The target is p043.

Target sequence: MVRHGEAPFLECSSRGDRRLSAFHARIRSRGNKSIEDIYQAAKVFADGSSGLSWREAKGKRAVNMAEVRELYARLWDEYIGENPALLDVVRAASGLSDMFGQSGSACQATELWRIRNKEQA

Starting minibinder sequence: MTEFERAMAKVRALFRRFRESGEASEVSDDEFDEIERLFADDNEELTEAERQEIVATVDAYRAEFRRLRNQ

The two are predicted to dock like this:
């Protein structure tokens, strides 16, 4: 579990506000694909395979995780840019949580916390 | 405790909470995928074998909870 800020927490997962879950957050400019689908498809594995879903590749470690982590952050920026009302929701929360999140992983609440704290136009 | 033991304990605690709250039949396949991904994926402190074991453990809970859903 990951928590940022103070209670009460806005839960950024499929068990909370699903608009704030990478598994349901779709980016219109990327063919209406979810953040999670784009993130997983960008992984490259040791045998040269890519374009796989989590279900197809689970248990495997990608060789390009630094690039894929950067992509994950960029996808959240793009998604919030397409959905400015969601940024207002995130800013109004006293804290953000992800009950499935792990420290040091690509995490939904961590990216949203970062974006909320950015200088806004 | 190793990072693997820590991660596995968190997985088991999460699914214990789902049982105790009466939510076991309400966990979707996509939510099982989310749990697997967030616990096992992108964790540099785990070996590939350890990631596979976490995934297998979540899949065992998926099969158990799926039986409850189909009752």
């Amino acid at each position: 579990m990951v928590r940022h800020g103070e209670a009460p927490f806005l839960e950024c997962s499929s068990r909370g506000d699903r608009r704030l879950s990478a598994f349901h957050a779709r980016i219109r400019s990327r063919g209406n694909k979810s953040i999670e689908d784009i993130y997983q498809a960008a992984k490259v594995f040791a045998d040269g395979s890519s374009g796989l879903s989590w279900r197809e590749a689970k248990g495997k470690r990608a060789v390009n995780m630094a690039e894929v982590r950067e992509l994950y952050a960029r996808l959240w920026d793009e998604y919030i840019g397409e959905n400015p009302a969601l940024l207002d929701v995130v800013r109004a929360a006293s804290g953000l949580s992800d009950m499935f999140g792990q420290s040091g992983s690509a995490c939904q609440a961590t990216e949203l916390w970062r974006i909320r704290n950015k200088e806004q136009a | 405790m190793t990072e693997f033991e820590r991660a596995m304990a968190k997985v088991r605690a999460l699914f214990r909470r789902f049982r105790e709250s009466g939510e076991a039949s309400e966990v979707s396949d996509d939510e099982f995928d989310e749990i697997e991904r967030l616990f096992a994926d992108d964790n540099e402190e785990l070996t590939e074998a350890e990631r596979q074991e976490i995934v297998a453990t979540v899949d065992a809970y998926r099969a158990e909870f799926r039986r409850l859903r189909n009752q």

All structures described here, and all gains, losses and ties, are computed rather than measured.

## Variant 1: Glu31 to aspartate

With aspartate in place of Glu31, the binder's predicted association with the target seems to hold. On helix 2, either acid rests against target Arg15 and forms a salt bridge with it, so the shorter side chain appears sufficient. Contacts added elsewhere bring no clear benefit, and the starting sequence remains the best design so far.

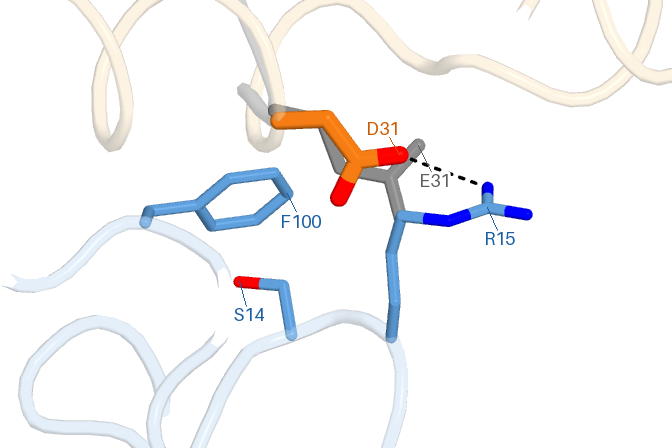
Aspartate (orange) in place of binder Glu31 (gray), with target Ser14, Arg15 and Phe100 (blue). Only one of the repeated predictions is pictured each time, with dashes for its possible hydrogen bonds; the text goes by what most predictions agree on, which may be fewer bonds.

## Variant 2: Asp41 to isoleucine

Versus the best design so far, the variant with isoleucine in place of Asp41 is predicted to bind far more weakly. This helix 2 aspartate hydrogen-bonds to target Gln40 and pairs with target Lys43. A hydrocarbon side chain can do neither, and no reliable bound arrangement emerges.

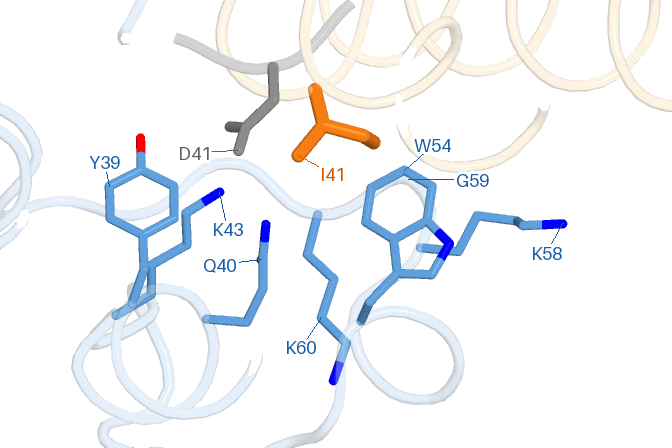
Isoleucine in place of binder Asp41, with target Gln40, Lys43 and Trp54.

## Variant 3: Asp33 to leucine

For leucine in place of Asp33, the prediction is weaker binding. The aspartate, on helix 2, lies against target Trp54 and Arg55 and balances the arginine's charge. Losing that salt bridge may be the cost, although the new complex is too uncertain to show what leucine does.

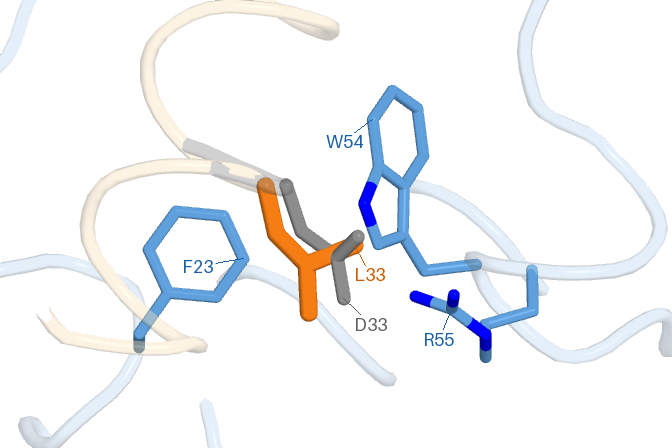
Leucine in place of binder Asp33, with target Phe23, Trp54 and Arg55.

## Variant 4: Asp41 to serine

Computed affinity with serine in place of Asp41 turns out far lower, and the binder cannot be placed with confidence. Serine can form hydrogen bonds, but it is shorter and has no charge to offer target Lys43. Polarity alone appears insufficient here.

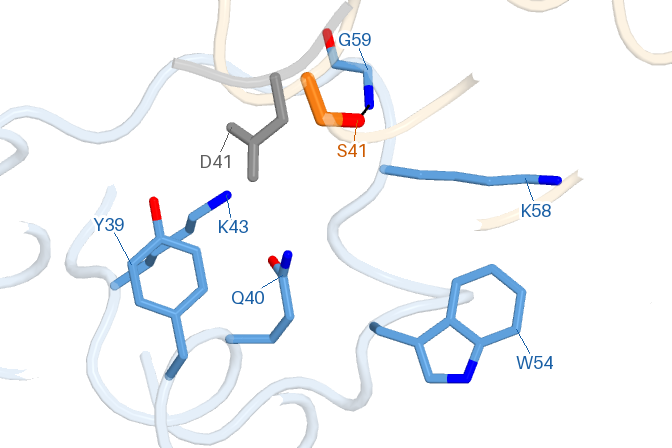
Serine in place of binder Asp41, with target Gln40, Lys43 and Trp54.

## Variant 5: Asp41 to methionine

The binder with methionine in place of Asp41 is a much weaker predicted hit than the best design so far. Its position on the target is unresolved. Flexible methionine could in principle lie against target Trp54 as aspartate does, so the result points again to the carboxylate's bonds with target Gln40 and Lys43.

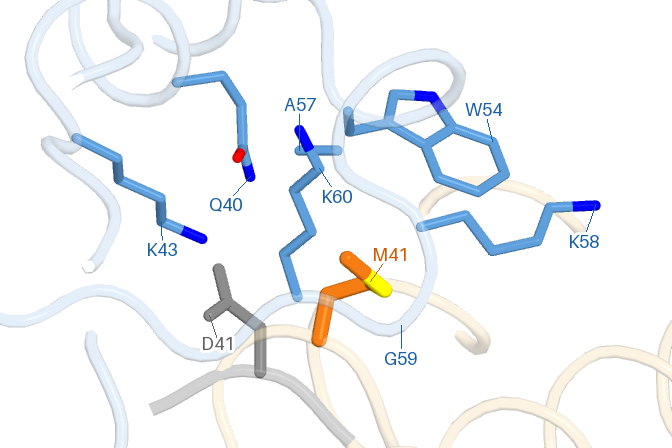
Methionine in place of binder Asp41, with target Gln40, Lys43 and Trp54.

## Variant 6: Asp59 to proline

With proline in place of Asp59, the modelled association seems to deteriorate. The mutation removes a salt bridge from helix 3 to target Lys58, and proline also lacks the amide hydrogen that a helical backbone uses. Without a dependable structure, lost charge and helix distortion cannot be told apart.

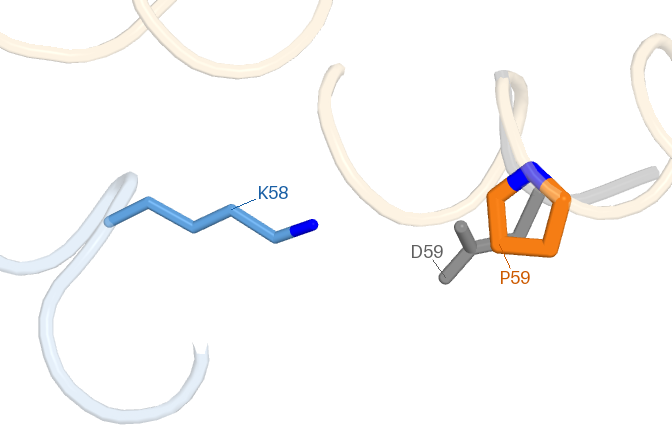
Proline in place of binder Asp59, with target Lys58.

## Variant 7: Asp33 to isoleucine

Versus the best design so far, the variant with isoleucine in place of Asp33 is expected to be much the weaker binder. Like leucine, it gives up the salt bridge to target Arg55 and yields no trustworthy complex. Its branching next to the backbone suits a helix less well, which may explain the larger penalty.

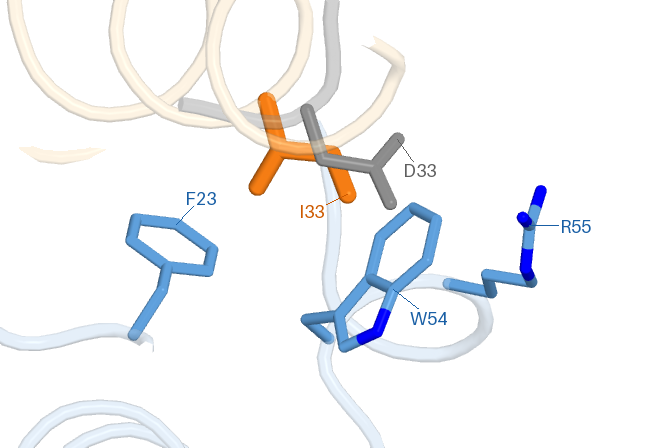
Isoleucine in place of binder Asp33, with target Phe23, Trp54 and Arg55.

## Variant 8: Leu14 to isoleucine

For isoleucine in place of Leu14, the computed verdict is worse binding. Leucine on helix 1 sits against target Phe100, whereas its isomer only grazes that ring and target Met99. The binder shifts, and despite some new contacts its Glu34 loses hydrogen bonds to target Ser14 and Gln108. Shape seems to matter as well as hydrophobicity.

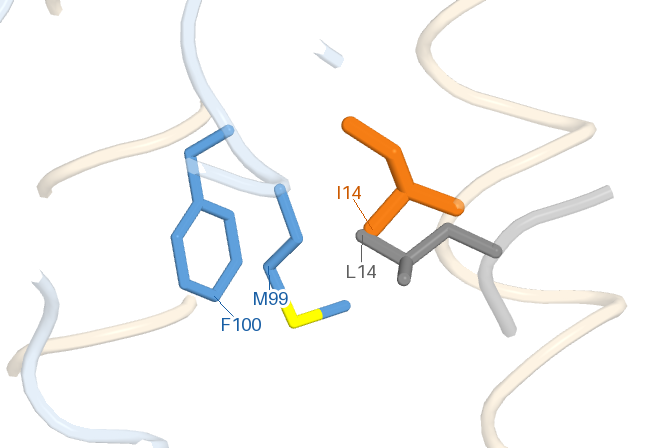
Isoleucine in place of binder Leu14, with target Met99 and Phe100.

## Variant 9: Glu26 to leucine

Predicted affinity with leucine in place of Glu26 turns out essentially unchanged. Either side chain at this loop position merely brushes target Arg15, which probably explains the tolerance. The mutation is not kept, and the starting sequence still stands.

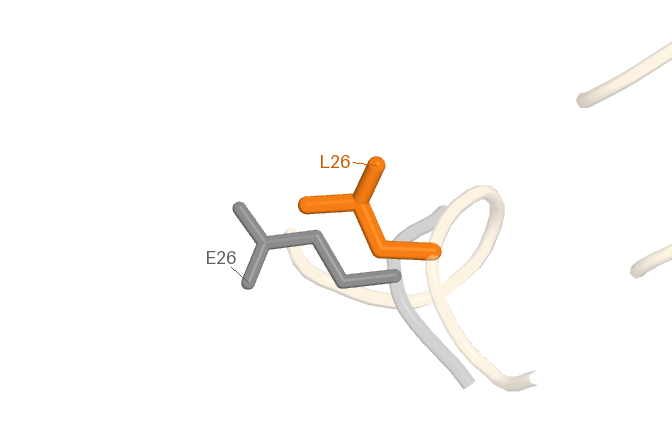
Leucine in place of binder Glu26, with no target residue near enough to draw.

## Variant 10: Leu38 to histidine

The binder with histidine in place of Leu38 is a far stronger predicted hit than the best design so far. Leucine on helix 2 contacts target Phe100. Histidine preserves that packing, extends it to target Gly101 and hydrogen-bonds to target Ser105. A flat, polar ring plausibly suits a loop that offers both an aromatic surface and a hydroxyl. Other contacts rearrange, with binder Asp30 gaining a hydrogen bond to target His24. His38 is carried forward.

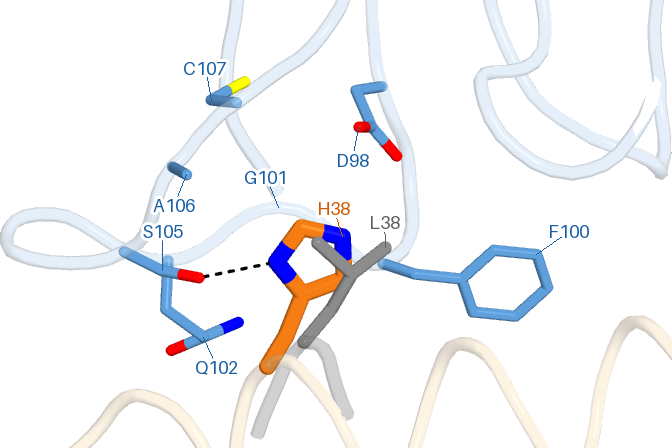
Histidine in place of binder Leu38, with target Phe100, Gly101 and Ser105.

## Variant 11: Asp41 to isoleucine, alongside His38

With isoleucine in place of Asp41, the predicted association of the His38 design seems to deteriorate sharply. Here aspartate touches target Lys58 and hydrogen-bonds to the backbone of target Gly59. Isoleucine lies against target Trp54 and Lys58 but forfeits the bond, while binder Asp42 loses its own to the backbone of target Ala106. Added packing apparently cannot repay these polar losses.

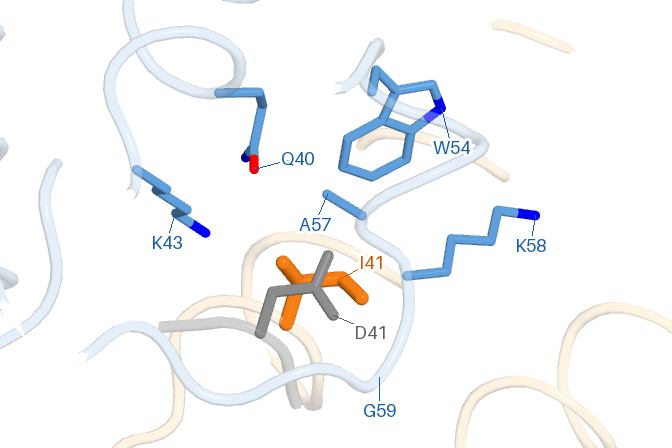
Isoleucine in place of binder Asp41, with target Trp54, Lys58 and Gly59.

## Variant 12: His38 to arginine

Versus the best design so far, the variant with arginine in place of His38 is modelled as a far weaker binder. Arginine still meets target Phe100 and gains a salt bridge to target Asp98, but the contacts with target Gly101 and Ser105 disappear. The compact ring's fit seems worth more than a new charge pair.

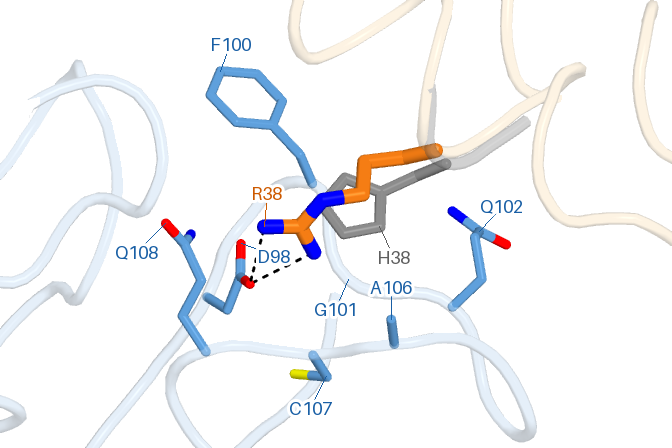
Arginine in place of binder His38, with target Asp98, Phe100 and Gly101.

## Variant 13: Phe18 to leucine

For leucine in place of Phe18, the prediction is poorer binding. From helix 1, the phenyl ring spans target Arg15 and Met99, while the smaller leucine scarcely reaches the arginine. Reduced coverage is a likely cause, though other contacts change too, including a lost hydrogen bond between binder Lys10 and target Gln102.

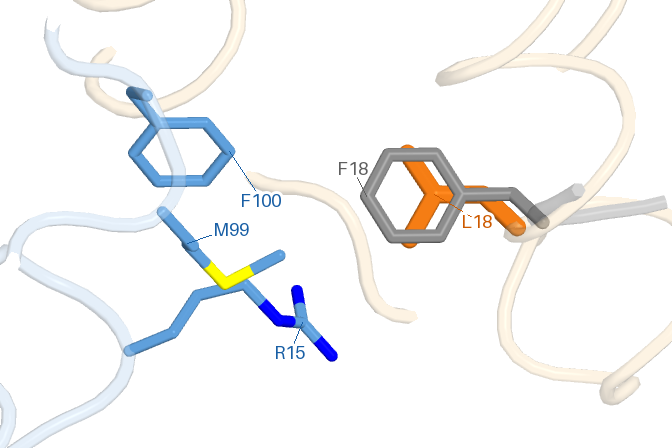
Leucine in place of binder Phe18, with target Arg15, Met99 and Phe100.

## Variant 14: Phe39 to glutamate

Modelled affinity with glutamate in place of Phe39 turns out lower. The helix 2 phenylalanine leans on target Gln102, whereas glutamate makes only glancing contact with target Phe100 and Gln102, perhaps because a carboxylate prefers water to this uncharged patch. Nearby, binder Asp42 loses its hold on target Ser105 and Ala106.

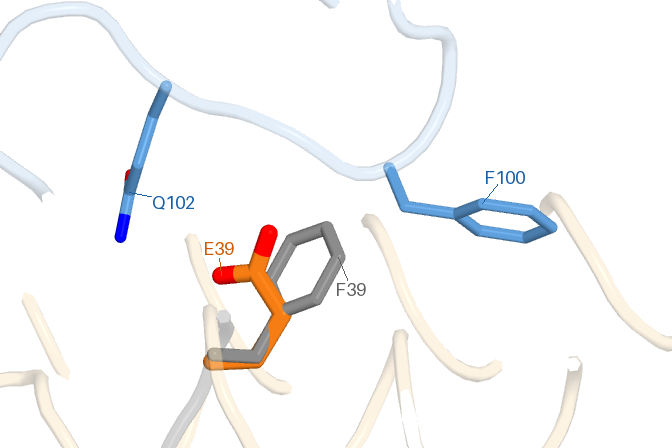
Glutamate in place of binder Phe39, with target Phe100 and Gln102.

## Variant 15: Asp42 to phenylalanine

The binder with phenylalanine in place of Asp42 is a far weaker computed hit than the best design so far. This helix 2 aspartate pairs with target Lys43 and hydrogen-bonds to target Tyr39, Ser105 and the Ala106 backbone. The ring packs broadly, reaching target Met65 and Tyr72, but of the polar links only the backbone hydrogen bond to target Arg69 survives. Filling the site seems a poor substitute for satisfying its polar groups.

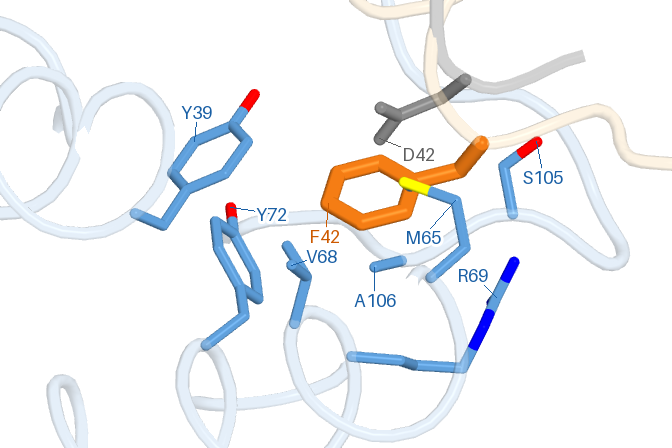
Phenylalanine in place of binder Asp42, with target Tyr39, Met65, Arg69, Tyr72 and Ser105.

## Variant 16: Glu31 to aspartate, alongside His38

With aspartate in place of Glu31, the predicted association of the His38 design seems to improve. Aspartate retains the salt bridge to target Arg15 and the packing against it and target Phe100, and adds a hydrogen bond to target Ser14. Binder Asp33 also gains one to target Trp54. This mutation is neutral in the starting design, which suggests that His38 seats the helix where a shorter acid fits better. Asp31 is carried forward with His38.

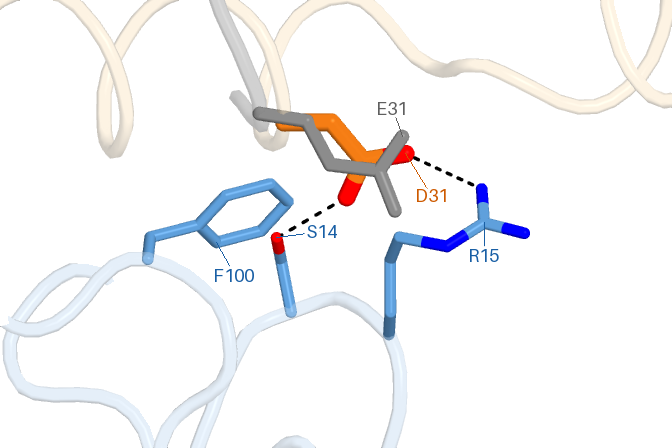
Aspartate in place of binder Glu31, with target Ser14, Arg15 and Phe100.

## Variant 17: Arg16 to alanine

Versus the best design so far, the variant with alanine in place of Arg16 is predicted to bind about equally well. Neither residue makes lasting contact with the target from this helix 1 position, so trimming the side chain probably costs the interface little. Arg16 stays.

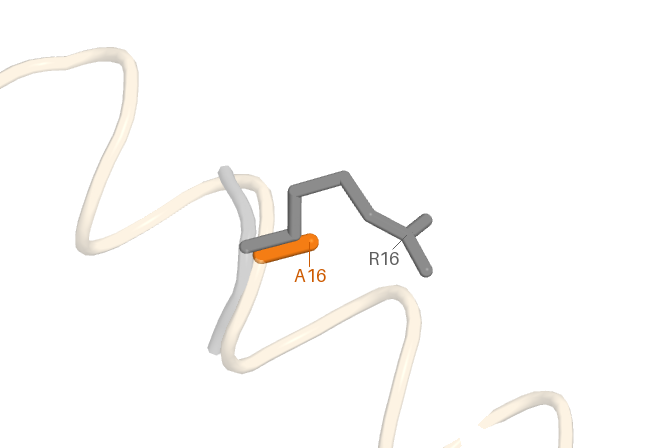
Alanine in place of binder Arg16, with no target residue near enough to draw.

## Variant 18: Glu48 to aspartate

For aspartate in place of Glu48, the computed verdict is much worse binding. Glutamate on helix 3 runs along target Lys60 and Arg61 and hydrogen-bonds to the arginine's backbone. Aspartate trades these contacts for a salt bridge with that arginine, and binder Asp41 loses its links to target Gln40 and Lys43. Since charge is conserved, reach is the likely requirement.

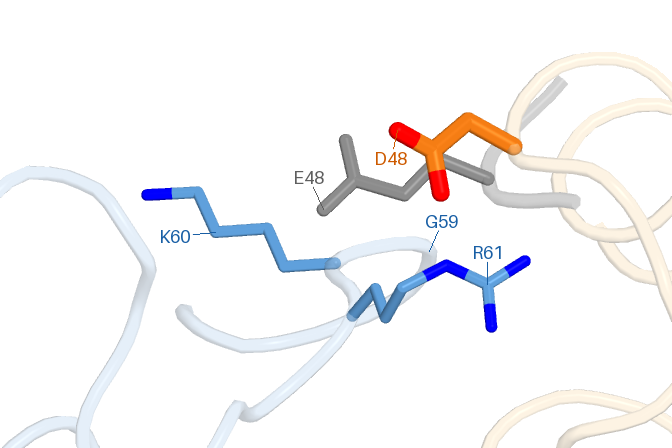
Aspartate in place of binder Glu48, with target Gly59, Lys60 and Arg61.

## Variant 19: Glu44 to asparagine

Predicted affinity with asparagine in place of Glu44 turns out much lower. From the loop after helix 2, glutamate rests on target Met65 and pairs with target Arg69. Asparagine instead makes only a backbone hydrogen bond to target Arg61, and binder Asp33 and Asp41 lose interactions with target Trp54. Charge and length change together, so either could be responsible.

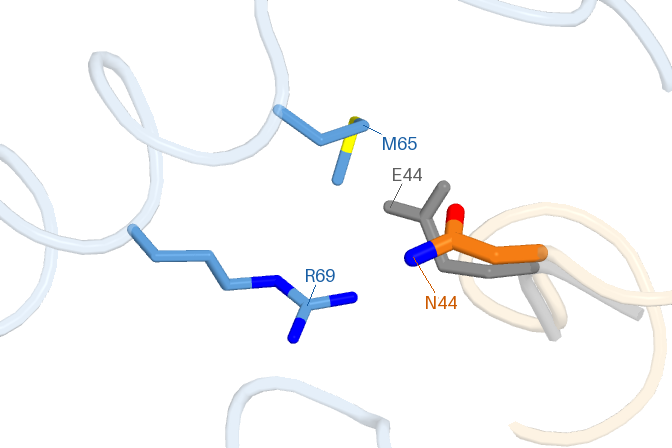
Asparagine in place of binder Glu44, with target Met65 and Arg69.

## What the predictions favor

The best design overall has histidine in place of Leu38 and aspartate in place of Glu31. It is predicted to bind far better than the starting design, with a confidently modelled interface.

Final sequence: MTEFERAMAKVRALFRRFRESGEASEVSDDDFDEIERHFADDNEELTEAERQEIVATVDAYRAEFRRLRNQ

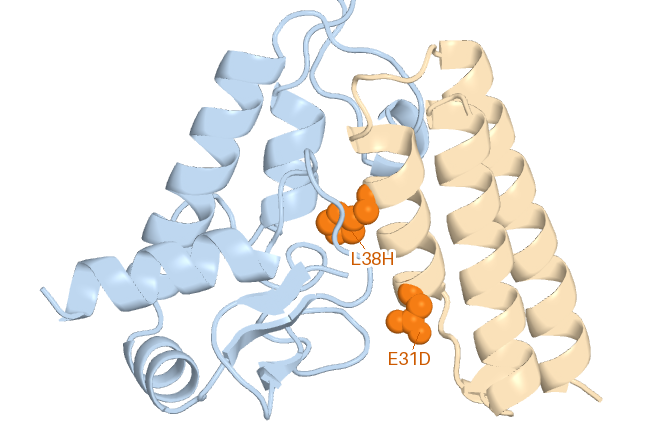
The final complex, with the target pale blue, the binder pale orange and binder Asp31 and His38 as orange spheres.

The predictions favor a largely acidic helix 2 facing the target's basic and polar groups. Binder Asp31 engages target Ser14 and Arg15, Asp33 meets target Trp54, Asp41 joins target Gln40 and Lys43, and Asp42 links target Tyr39, Arg69 and Ser105. At binder position 38, a compact polar ring that reaches both target Phe100 and Ser105 is preferred to leucine or arginine. Binder Glu34 and Arg37 are also closely engaged, but remain untested.

Around this core, the models favor hydrophobic packing by binder Leu14, Phe18 and Phe39 against the target loop from Met99 to Gln102, and long acidic side chains at binder positions 44 and 48. They argue against uncharged replacements for the acids at binder positions 33, 41, 42 and 44, shortening Glu48, removing the rings at 18 and 39, branching near the backbone at 14, and proline at 59.